Swapping residues in a nanobody against ZapA

The target is cell division protein ZapA from Bacteroidota: MDDFFEIKLMVGGCYYPLRIKRKDEFVYREAARRINDKLNRYIERYPNLRKEDYYVMTAIHISVVNIMWESFNDTTPYKEKIRQLDKELESFLNCESEPEDKQ

The starting nanobody, numbered straight along its chain like the target, is: QVKLEESGGGSVQAGGSLRLSCAASGHVSSINVMGWFRQVPGKEREGVARINTDEGFTWYADSVRDRFTISQDNAKNTVYLQMNSLKLEDTAIYYCTLVQLVSGGSLTLQRVWGQGTQVTVSS

Computed backbone of the complex, before any changes:
């Protein structure tokens, strides 16, 4: 039986409430641990950025790894995956400035 | 350009062990995924094991779980596949592969394959 309950995940020194299935708790806590590890690595490597900048860098890092991880077993031509990745990265970067685009 | 150099294949009796190596050279990003596929003649390549070389997280196919171990030496851009308790069905050509993002004006997803290493398990 899948029961939902609330947990609070600590990320970047703050608690974030989530409603999750009880059987998934370990995965969510492991995800938070991995996010915190990347945040700390970016804070150490690039001091003097805004706190939100570290979250953006972490999100990009996770997305890049996820795409590579998915692509490892998928031998579909990589041109389509490159277009998808470019679109995702452009979306993340546009919150500060727009990159130069071709139409 | 990235190049993969494979070594460590060969013949072994069932129940034996082998260790494969794959060294990456050239423009290798610190964030990449490396691992092995294997191919039996007449069949499609199947994934065996992979590692996120930045964080060390691994994945294994069910058929090799608990018998094979993938590991890395980041100082040498090298990954290893320790193959224990080998079975006849492990006989195949083992291909190392690497996936990474590269920059050359726009972001590019790059996949590189090694030349393949024969592993033969005999009774």
């Amino acid at each position: 039986m899948d029961d939902f309950f609330e947990i609070k995940l600590m990320v970047g020194g703050c608690y974030y409430p989530l409603r999750i299935k009880r059987k998934d708790e370990f995965v969510y806590r492991e995800a938070a641990r991995r996010i915190n590890d990347k945040l700390n690595r970016y804070i150490e490597r690039y001091p003097n950025l805004r706190k939100e900048d570290y979250y953006v860098m972490t999100a990009i890092h996770i997305s890049v790894v996820n795409i590579m991880w998915e692509s490892f077993n998928d031998t579909t031509p990589y041109k389509e995956k490159i277009r998808q990745l470019d679109k995702e990265l452009e979306s993340f970067l546009n919150c500060e400035s727009e990159p130069e685009d071709k139409q | 350009q990235v190049k993969l150099e494979e070594s460590g294949g060969g013949s072994v009796q069932a129940g034996g062990s082998l260790r494969l190596s794959c060294a990456a050279s050239g423009h290798v990003s610190s964030i990449n995924v490396m691992g092995w596929f294997r191919q039996v003649p007449g069949k499609e390549r199947e994934g065996v094991a992979r590692i996120n070389t930045d964080e060390g997280f691994t994945w294994y196919a069910d058929s090799v779980r608990d018998r094979f171990t993938i590991s890395q030496d980041n100082a040498k851009n090298t990954v290893y596949l320790q193959m224990n308790s080998l079975k006849l069905e492990d006989t195949a050509i083992y291909y190392c592969t690497l996936v990474q993002l590269v920059s050359g004006g726009s972001l590019t997803l790059q996949r590189v394959w090694g030349q393949g290493t024969q592993v033969t398990v005999s009774s």

Every structure and every change in binding described here comes from prediction, with nothing measured.

1. Problem: Is the R50K variant predicted to bind more or less avidly than the starting design? Solution: More avidly. With Arg50 in CDR2, the nanobody has no convincing placement on the target. With Lys50 it finds one, and the lysine lies against the target's Trp69 and Phe72 while hydrogen bonding to the Trp69 backbone and to Asn73. Both side chains are positive, so the slimmer tip of lysine probably just fits better beside these rings. R50K becomes the running best.

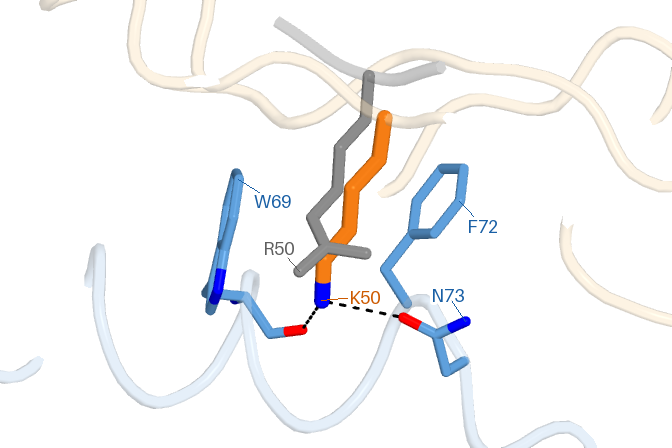
R50K beside the target's Trp69, Phe72 and Asn73, with the old side chain in gray, the new one in orange and target residues in blue. In every panel, a dashed line is a polar contact in that particular model; the text counts only contacts that most of the models share.

2. Problem: Is K50R/D54S/F57N predicted to strengthen or weaken binding? Solution: To weaken it, and no reliable pose remains. All three swaps fall in CDR2. In the running best, Lys50 makes the contacts just described, Asp54 forms a salt bridge with the target's Arg41 and a hydrogen bond to His61, and Phe57 leans on the target's Arg34. Restoring arginine could be enough to explain the loss, given step 1, but the three effects cannot be separated.

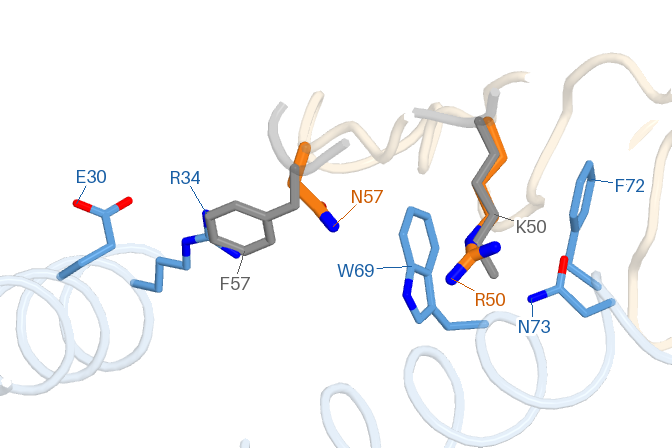
K50R and F57N, with the target's Glu30, Arg34, Trp69, Phe72 and Asn73.

3. Problem: Does the E55P variant gain or lose predicted affinity? Solution: It loses affinity. Glu55 in CDR2 forms a salt bridge with the target's Lys38, whereas the proline variant cannot be placed with confidence. Proline removes the negative charge and restricts the loop's backbone, and either could be responsible. Glu55 stays.

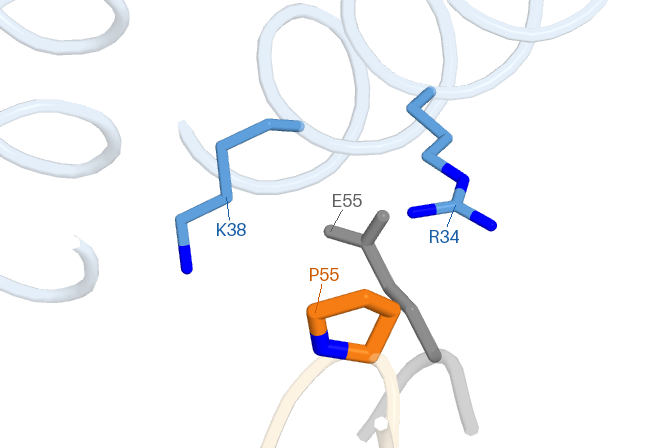
E55P, with the target's Arg34 and Lys38.

4. Problem: Imagine a binder that differs from the running best only by V33W. How would its predicted affinity compare? Solution: It would be lower. Val33 in CDR1 nestles against the target's Met68, Trp69 and Phe72, and with tryptophan there the pose becomes uncertain. Both residues are hydrophobic, so the likely trouble is size: a spot that suits valine may have no room for a double ring.

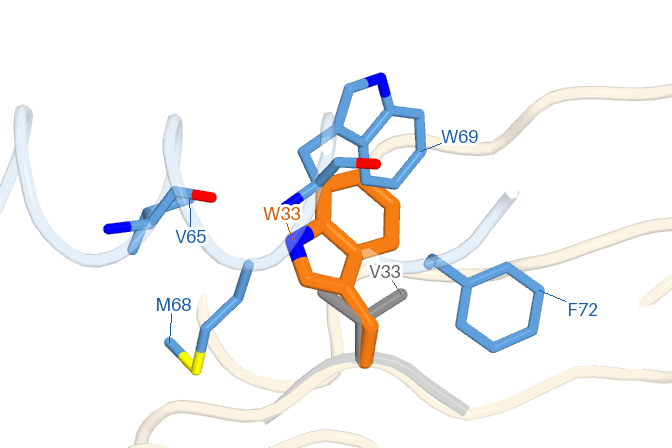
V33W laid onto the earlier design's pose, with the target's Val65, Met68, Trp69 and Phe72.

5. Problem: What is the computed binding verdict on N32S? Solution: No real change. Asn32 in CDR1 only grazes the target's Met68, and serine does the same. The binder's Trp59 loses its contact with the target's Asn73, at no evident cost. Position 32 seems too peripheral for an exchange of small polar residues to matter, and the running best keeps Asn32.

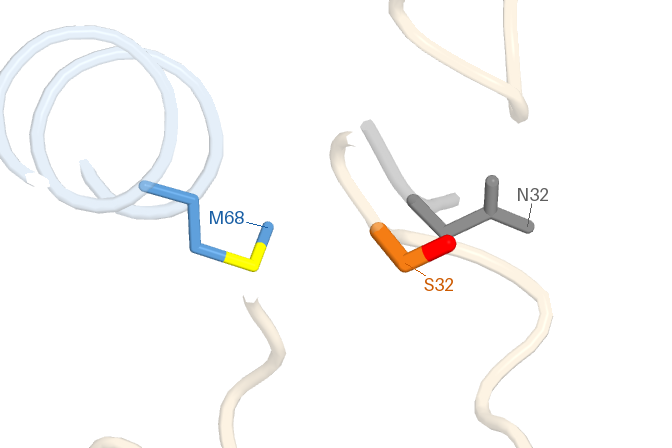
N32S, with the target's Met68.

6. Problem: Does T97V make the binder less effective or more effective in the prediction? Solution: It is about equally effective. Thr97 in CDR3 rests on the target's Phe72, as does the valine that replaces it. The two have nearly the same branched shape, which suggests that the threonine hydroxyl adds little here. The swap is not carried forward.

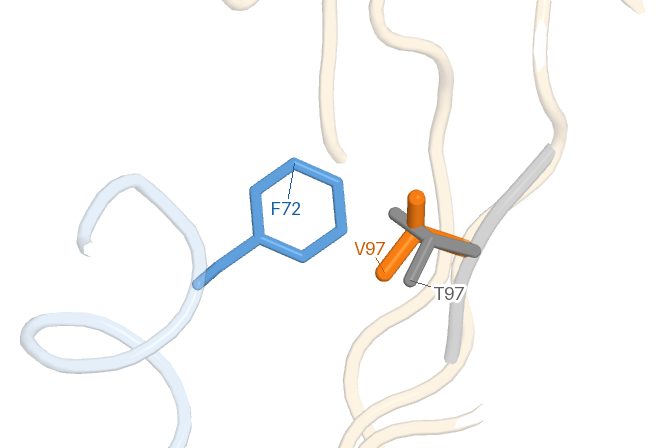
T97V and the target's Phe72, with the old binder laid onto the new pose.

7. Problem: Would the V99E variant be expected to bind less or more avidly than the running best? Solution: Less avidly. Val99 in CDR3 sits against the target's Met68 and Phe72, and the glutamate variant has no dependable pose. A charged group pressed onto these nonpolar side chains would give up water without gaining a partner, a plausible reason for the loss.

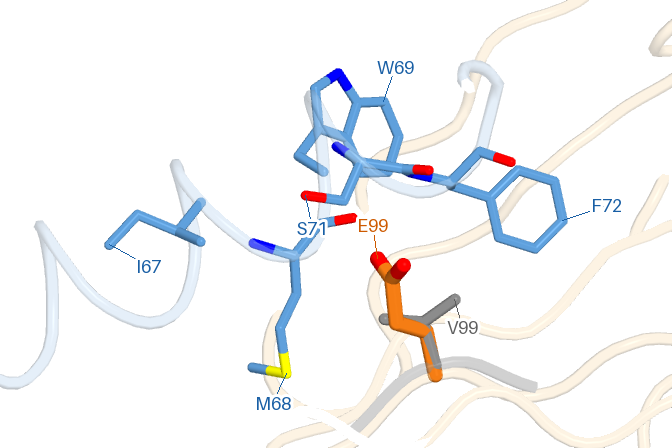
V99E laid onto the earlier design's pose, with the target's Ile67, Met68, Trp69, Ser71 and Phe72.

8. Problem: Is F57D predicted to strengthen or weaken binding? Solution: To strengthen it greatly. Phe57 in CDR2 simply leans on the target's Arg34, whereas Asp57 forms a salt bridge with it and also touches Trp69. Nearby, the binder's Asp54 gains a salt bridge with the target's Lys38 and a contact with Val65, and the binder's Glu55 gains a salt bridge with Arg33. A third acid appears to settle the whole loop against this positive stretch of helix. The running best is now R50K/F57D.

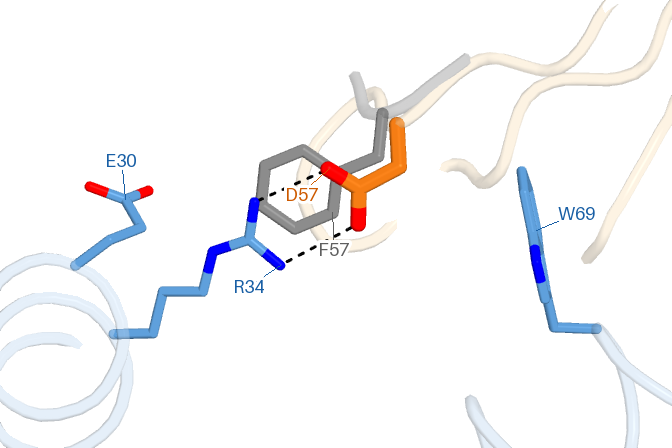
F57D, with the target's Glu30, Arg34 and Trp69.

9. Problem: Does the W59D variant gain or lose predicted affinity? Solution: It loses affinity. Trp59 in CDR2 lies against the target's Trp69, and aspartate still reaches it. Elsewhere, though, the binder's Ile31 comes away from the target's Met68, and two hydrogen bonds disappear, from Lys50 to the target's Asn73 and from Asp54 to His61. The broad tryptophan ring may brace the interface in a way a small side chain cannot, so it matters where on CDR2 an acid goes.

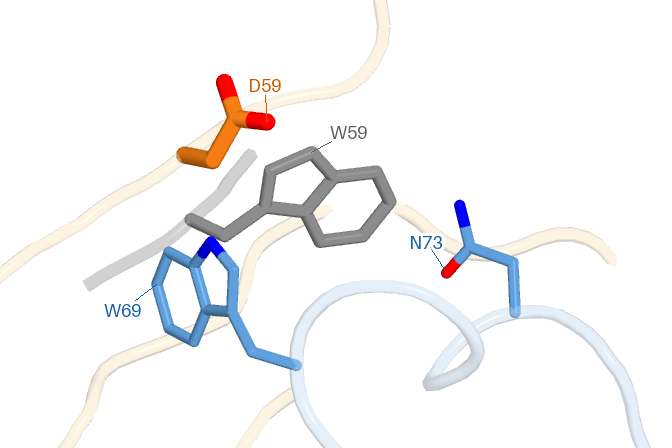
W59D, with the target's Trp69 and Asn73.

10. Problem: Suppose the only difference from the running best is I31F. How would predicted affinity compare? Solution: It would be lower. Ile31 in CDR1 touches the target's His61 and Met68, while phenylalanine keeps only His61. The binder's Asp54 also parts from the target's Val65, and Asp57 from Trp69. With these neighbours, the larger ring seems to disturb the fit, and Ile31 is retained.

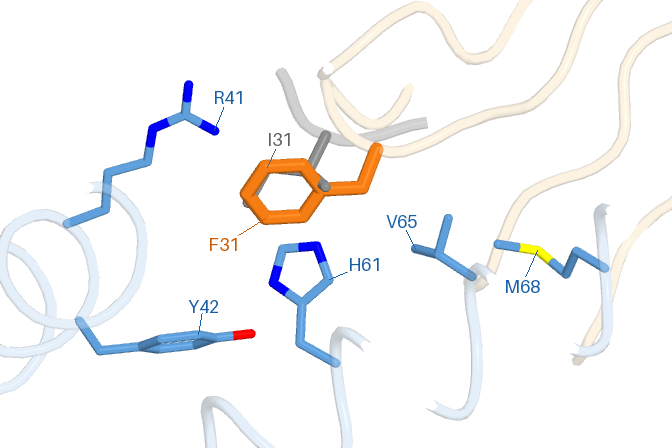
I31F, with the target's Arg41, Tyr42, His61, Val65 and Met68.

11. Problem: What is the computed binding verdict on T97F/V99L/R111K? Solution: Much weaker binding, with no trustworthy pose. In the running best, all three of these CDR3 residues touch the target's Phe72. Val99 also meets Met68, and Arg111 hydrogen bonds to the backbone of the target's Ser71, Phe72 and Asp74. Extra bulk could crowd Phe72, and lysine has fewer hydrogen bond donors than arginine, but this step cannot single out a cause.

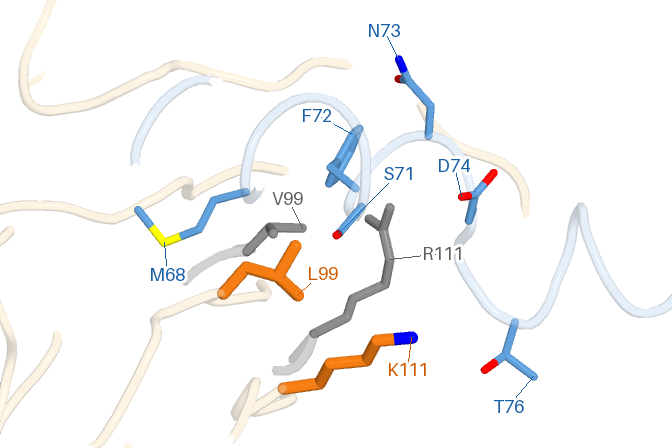
R111K and V99L, with the target's Met68, Ser71, Phe72, Asn73, Asp74 and Thr76.

12. Problem: Is W59T expected to make the binder less effective or more effective? Solution: Far less effective. Like the tryptophan it replaces, Thr59 touches the target's Trp69. However, the binder loses the hydrogen bond from Lys50 to the target's Asn73, the contact of Asp54 with Val65 and the salt bridge from Glu55 to Arg33. Neutral threonine and charged aspartate both fall short here, which points to the missing ring as the shared cause.

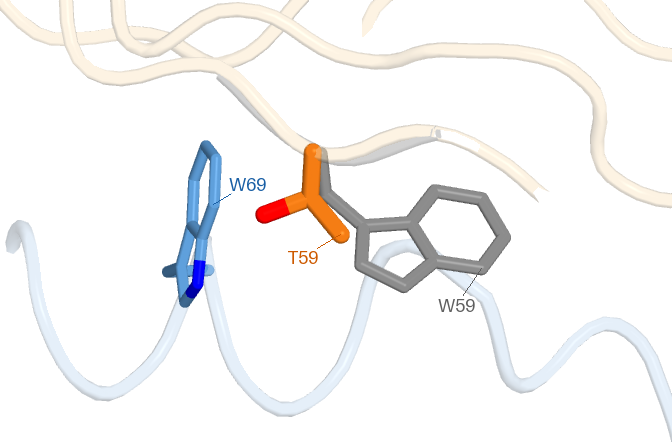
W59T and the target's Trp69, with the old binder laid onto the new pose.

13. Problem: Is the I31F/D54E/L101P variant predicted to bind less or more avidly than the running best? Solution: More avidly. In CDR1, Phe31 keeps the target's His61 and trades Met68 for Val65. In CDR2, Glu54 gives up aspartate's packing against His61 and Val65, but retains the His61 hydrogen bond and the Lys38 salt bridge. It also reaches the target's Arg41, although it comes close to the like-charged Asp37. In CDR3, Leu101 touches the target's Val64, whereas Pro101 touches Met68. The binder's Lys50 loses its hydrogen bond to Asn73, and Asp57 its contact with Trp69. Since I31F alone is unfavorable in step 10, its companions may compensate for it or help it fit, but neither can be credited individually. All three swaps join the running best.

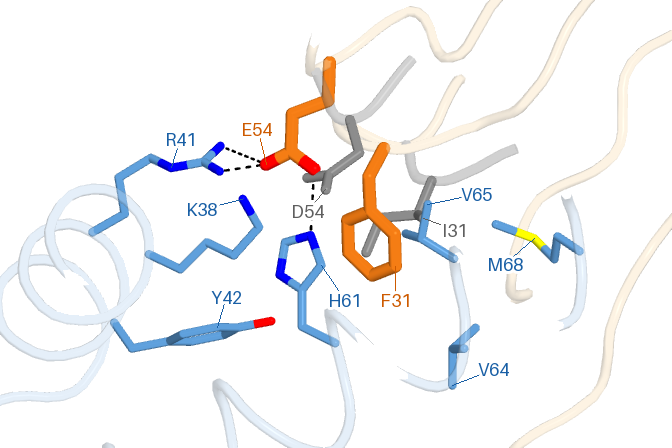
D54E and I31F, with the target's Lys38, Arg41, Tyr42, His61, Val64, Val65 and Met68.

14. Problem: Is G35Y predicted to strengthen or weaken binding? Solution: To weaken it sharply. Gly35 in CDR1 only brushes the target's Phe72. Tyrosine makes fuller contact, but the nanobody shifts: its Val33 leaves Phe72, and its Phe37 and Trp59 both leave the target's Asn73. Glycine's lack of a side chain probably provides the space that Phe72 needs.

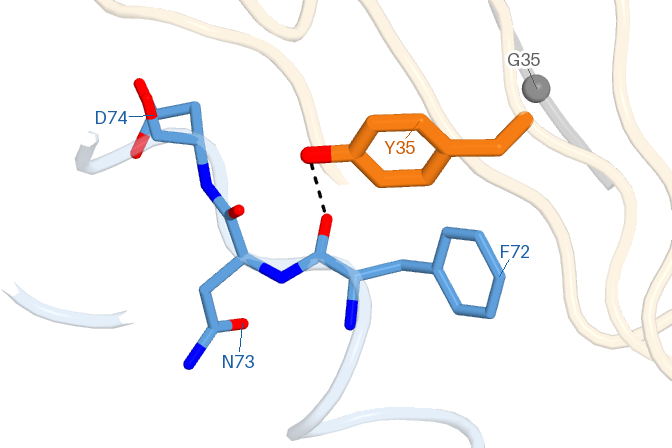
G35Y, with the target's Phe72, Asn73 and Asp74.

15. Problem: Does the T58N/V99T/R111Y variant gain or lose predicted affinity? Solution: It loses a great deal, and its placement is no longer reliable. In the running best, Thr58 in CDR2 hardly reaches the target's Trp69. In CDR3, Val99 rests on the target's Met68 and Phe72, and Arg111 hydrogen bonds to the Phe72 backbone. A hydroxyl on the nonpolar patch or the loss of arginine could each do harm, but the blame cannot be divided among the three swaps.

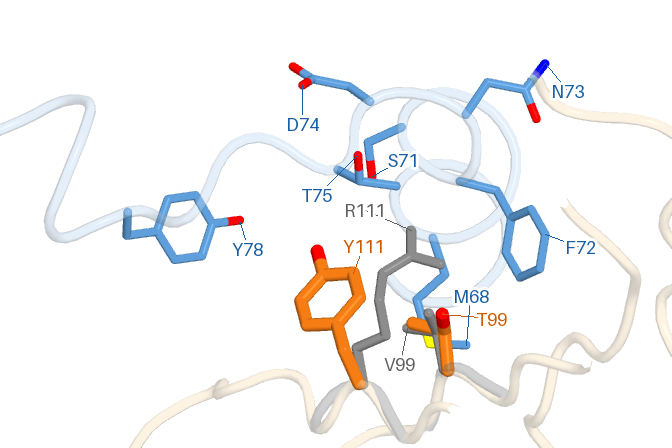
R111Y and V99T laid onto the earlier design's pose, with the target's Met68, Ser71, Phe72, Asn73, Asp74, Thr75 and Tyr78.

16. Problem: Imagine the running best with V99L alone. How would its predicted affinity compare? Solution: It would be roughly unchanged. Leucine at this CDR3 position meets the target's Met68 and Phe72 just as valine does. The site seems to accept a slightly larger side chain that stays nonpolar. This also hints that V99L alone does not explain step 11, although the surrounding design differs. Val99 stays.

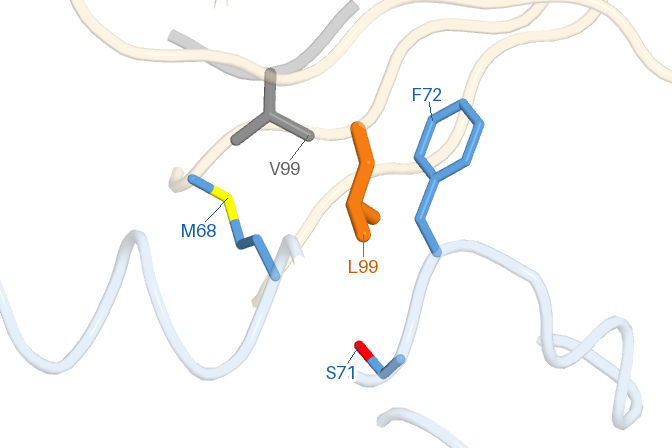
V99L, with the target's Met68, Ser71 and Phe72.

17. Problem: What is the computed binding verdict on G35M? Solution: Much weaker binding. Methionine presses on the target's Phe72 where glycine scarcely reaches it, and the pose moves. The binder's Phe37 loses the target's Asn73 and Thr75, and Trp59 loses Asn73. The binder's Leu107, Leu109 and Arg111 find new contacts with the target's Leu93, Leu89 and Ile82, respectively, but these do not make up the loss. A flexible chain fares poorly just as a ring does, which supports the idea that position 35 has little room.

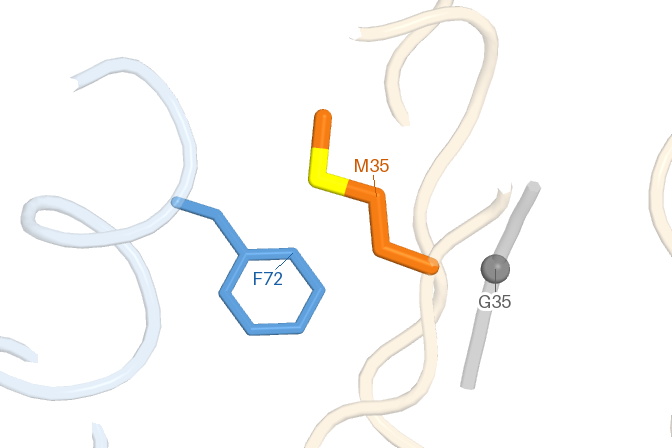
G35M, with the target's Phe72.

The overall best design comes from step 13 and carries I31F/R50K/D54E/F57D/L101P. It is predicted to bind far better than the start, with moderate confidence in the modelled interface. Its sequence is: QVKLEESGGGSVQAGGSLRLSCAASGHVSSFNVMGWFRQVPGKEREGVAKINTEEGDTWYADSVRDRFTISQDNAKNTVYLQMNSLKLEDTAIYYCTLVQPVSGGSLTLQRVWGQGTQVTVSS

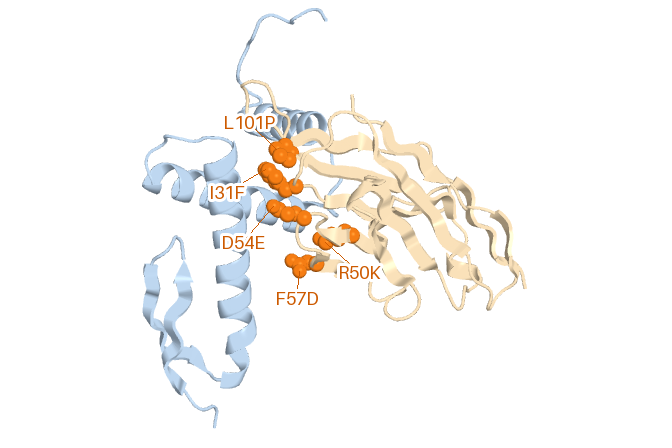
The final complex, with the target in pale blue, the binder in pale orange and the side chains that differ from the start as orange spheres.

What does this target want from a binder? First, the predictions favor close, mostly nonpolar packing around its Met68, Trp69 and Phe72. The binder supplies this with compact Val33, valine or leucine at 99, threonine or valine at 97, and the large ring of Trp59. Lysine is preferred to arginine at 50, where it combines packing with a backbone hydrogen bond. The binder's Arg111 adds another backbone hydrogen bond, and its framework residues Phe37 and Trp113 extend the contact to the target's Thr75, though none of these three is tested alone.

Second, the predictions favor acids at binder positions 54, 55 and 57, facing the target's Arg33, Arg34, Lys38 and Arg41. Asp57 has the clearest support, while Glu54, Phe31 and Pro101 are supported only as a set. The swaps to avoid, by the same predictions, are those that put bulk at 33 or 35, a negative charge at 99, proline at 55 or a small side chain at 59.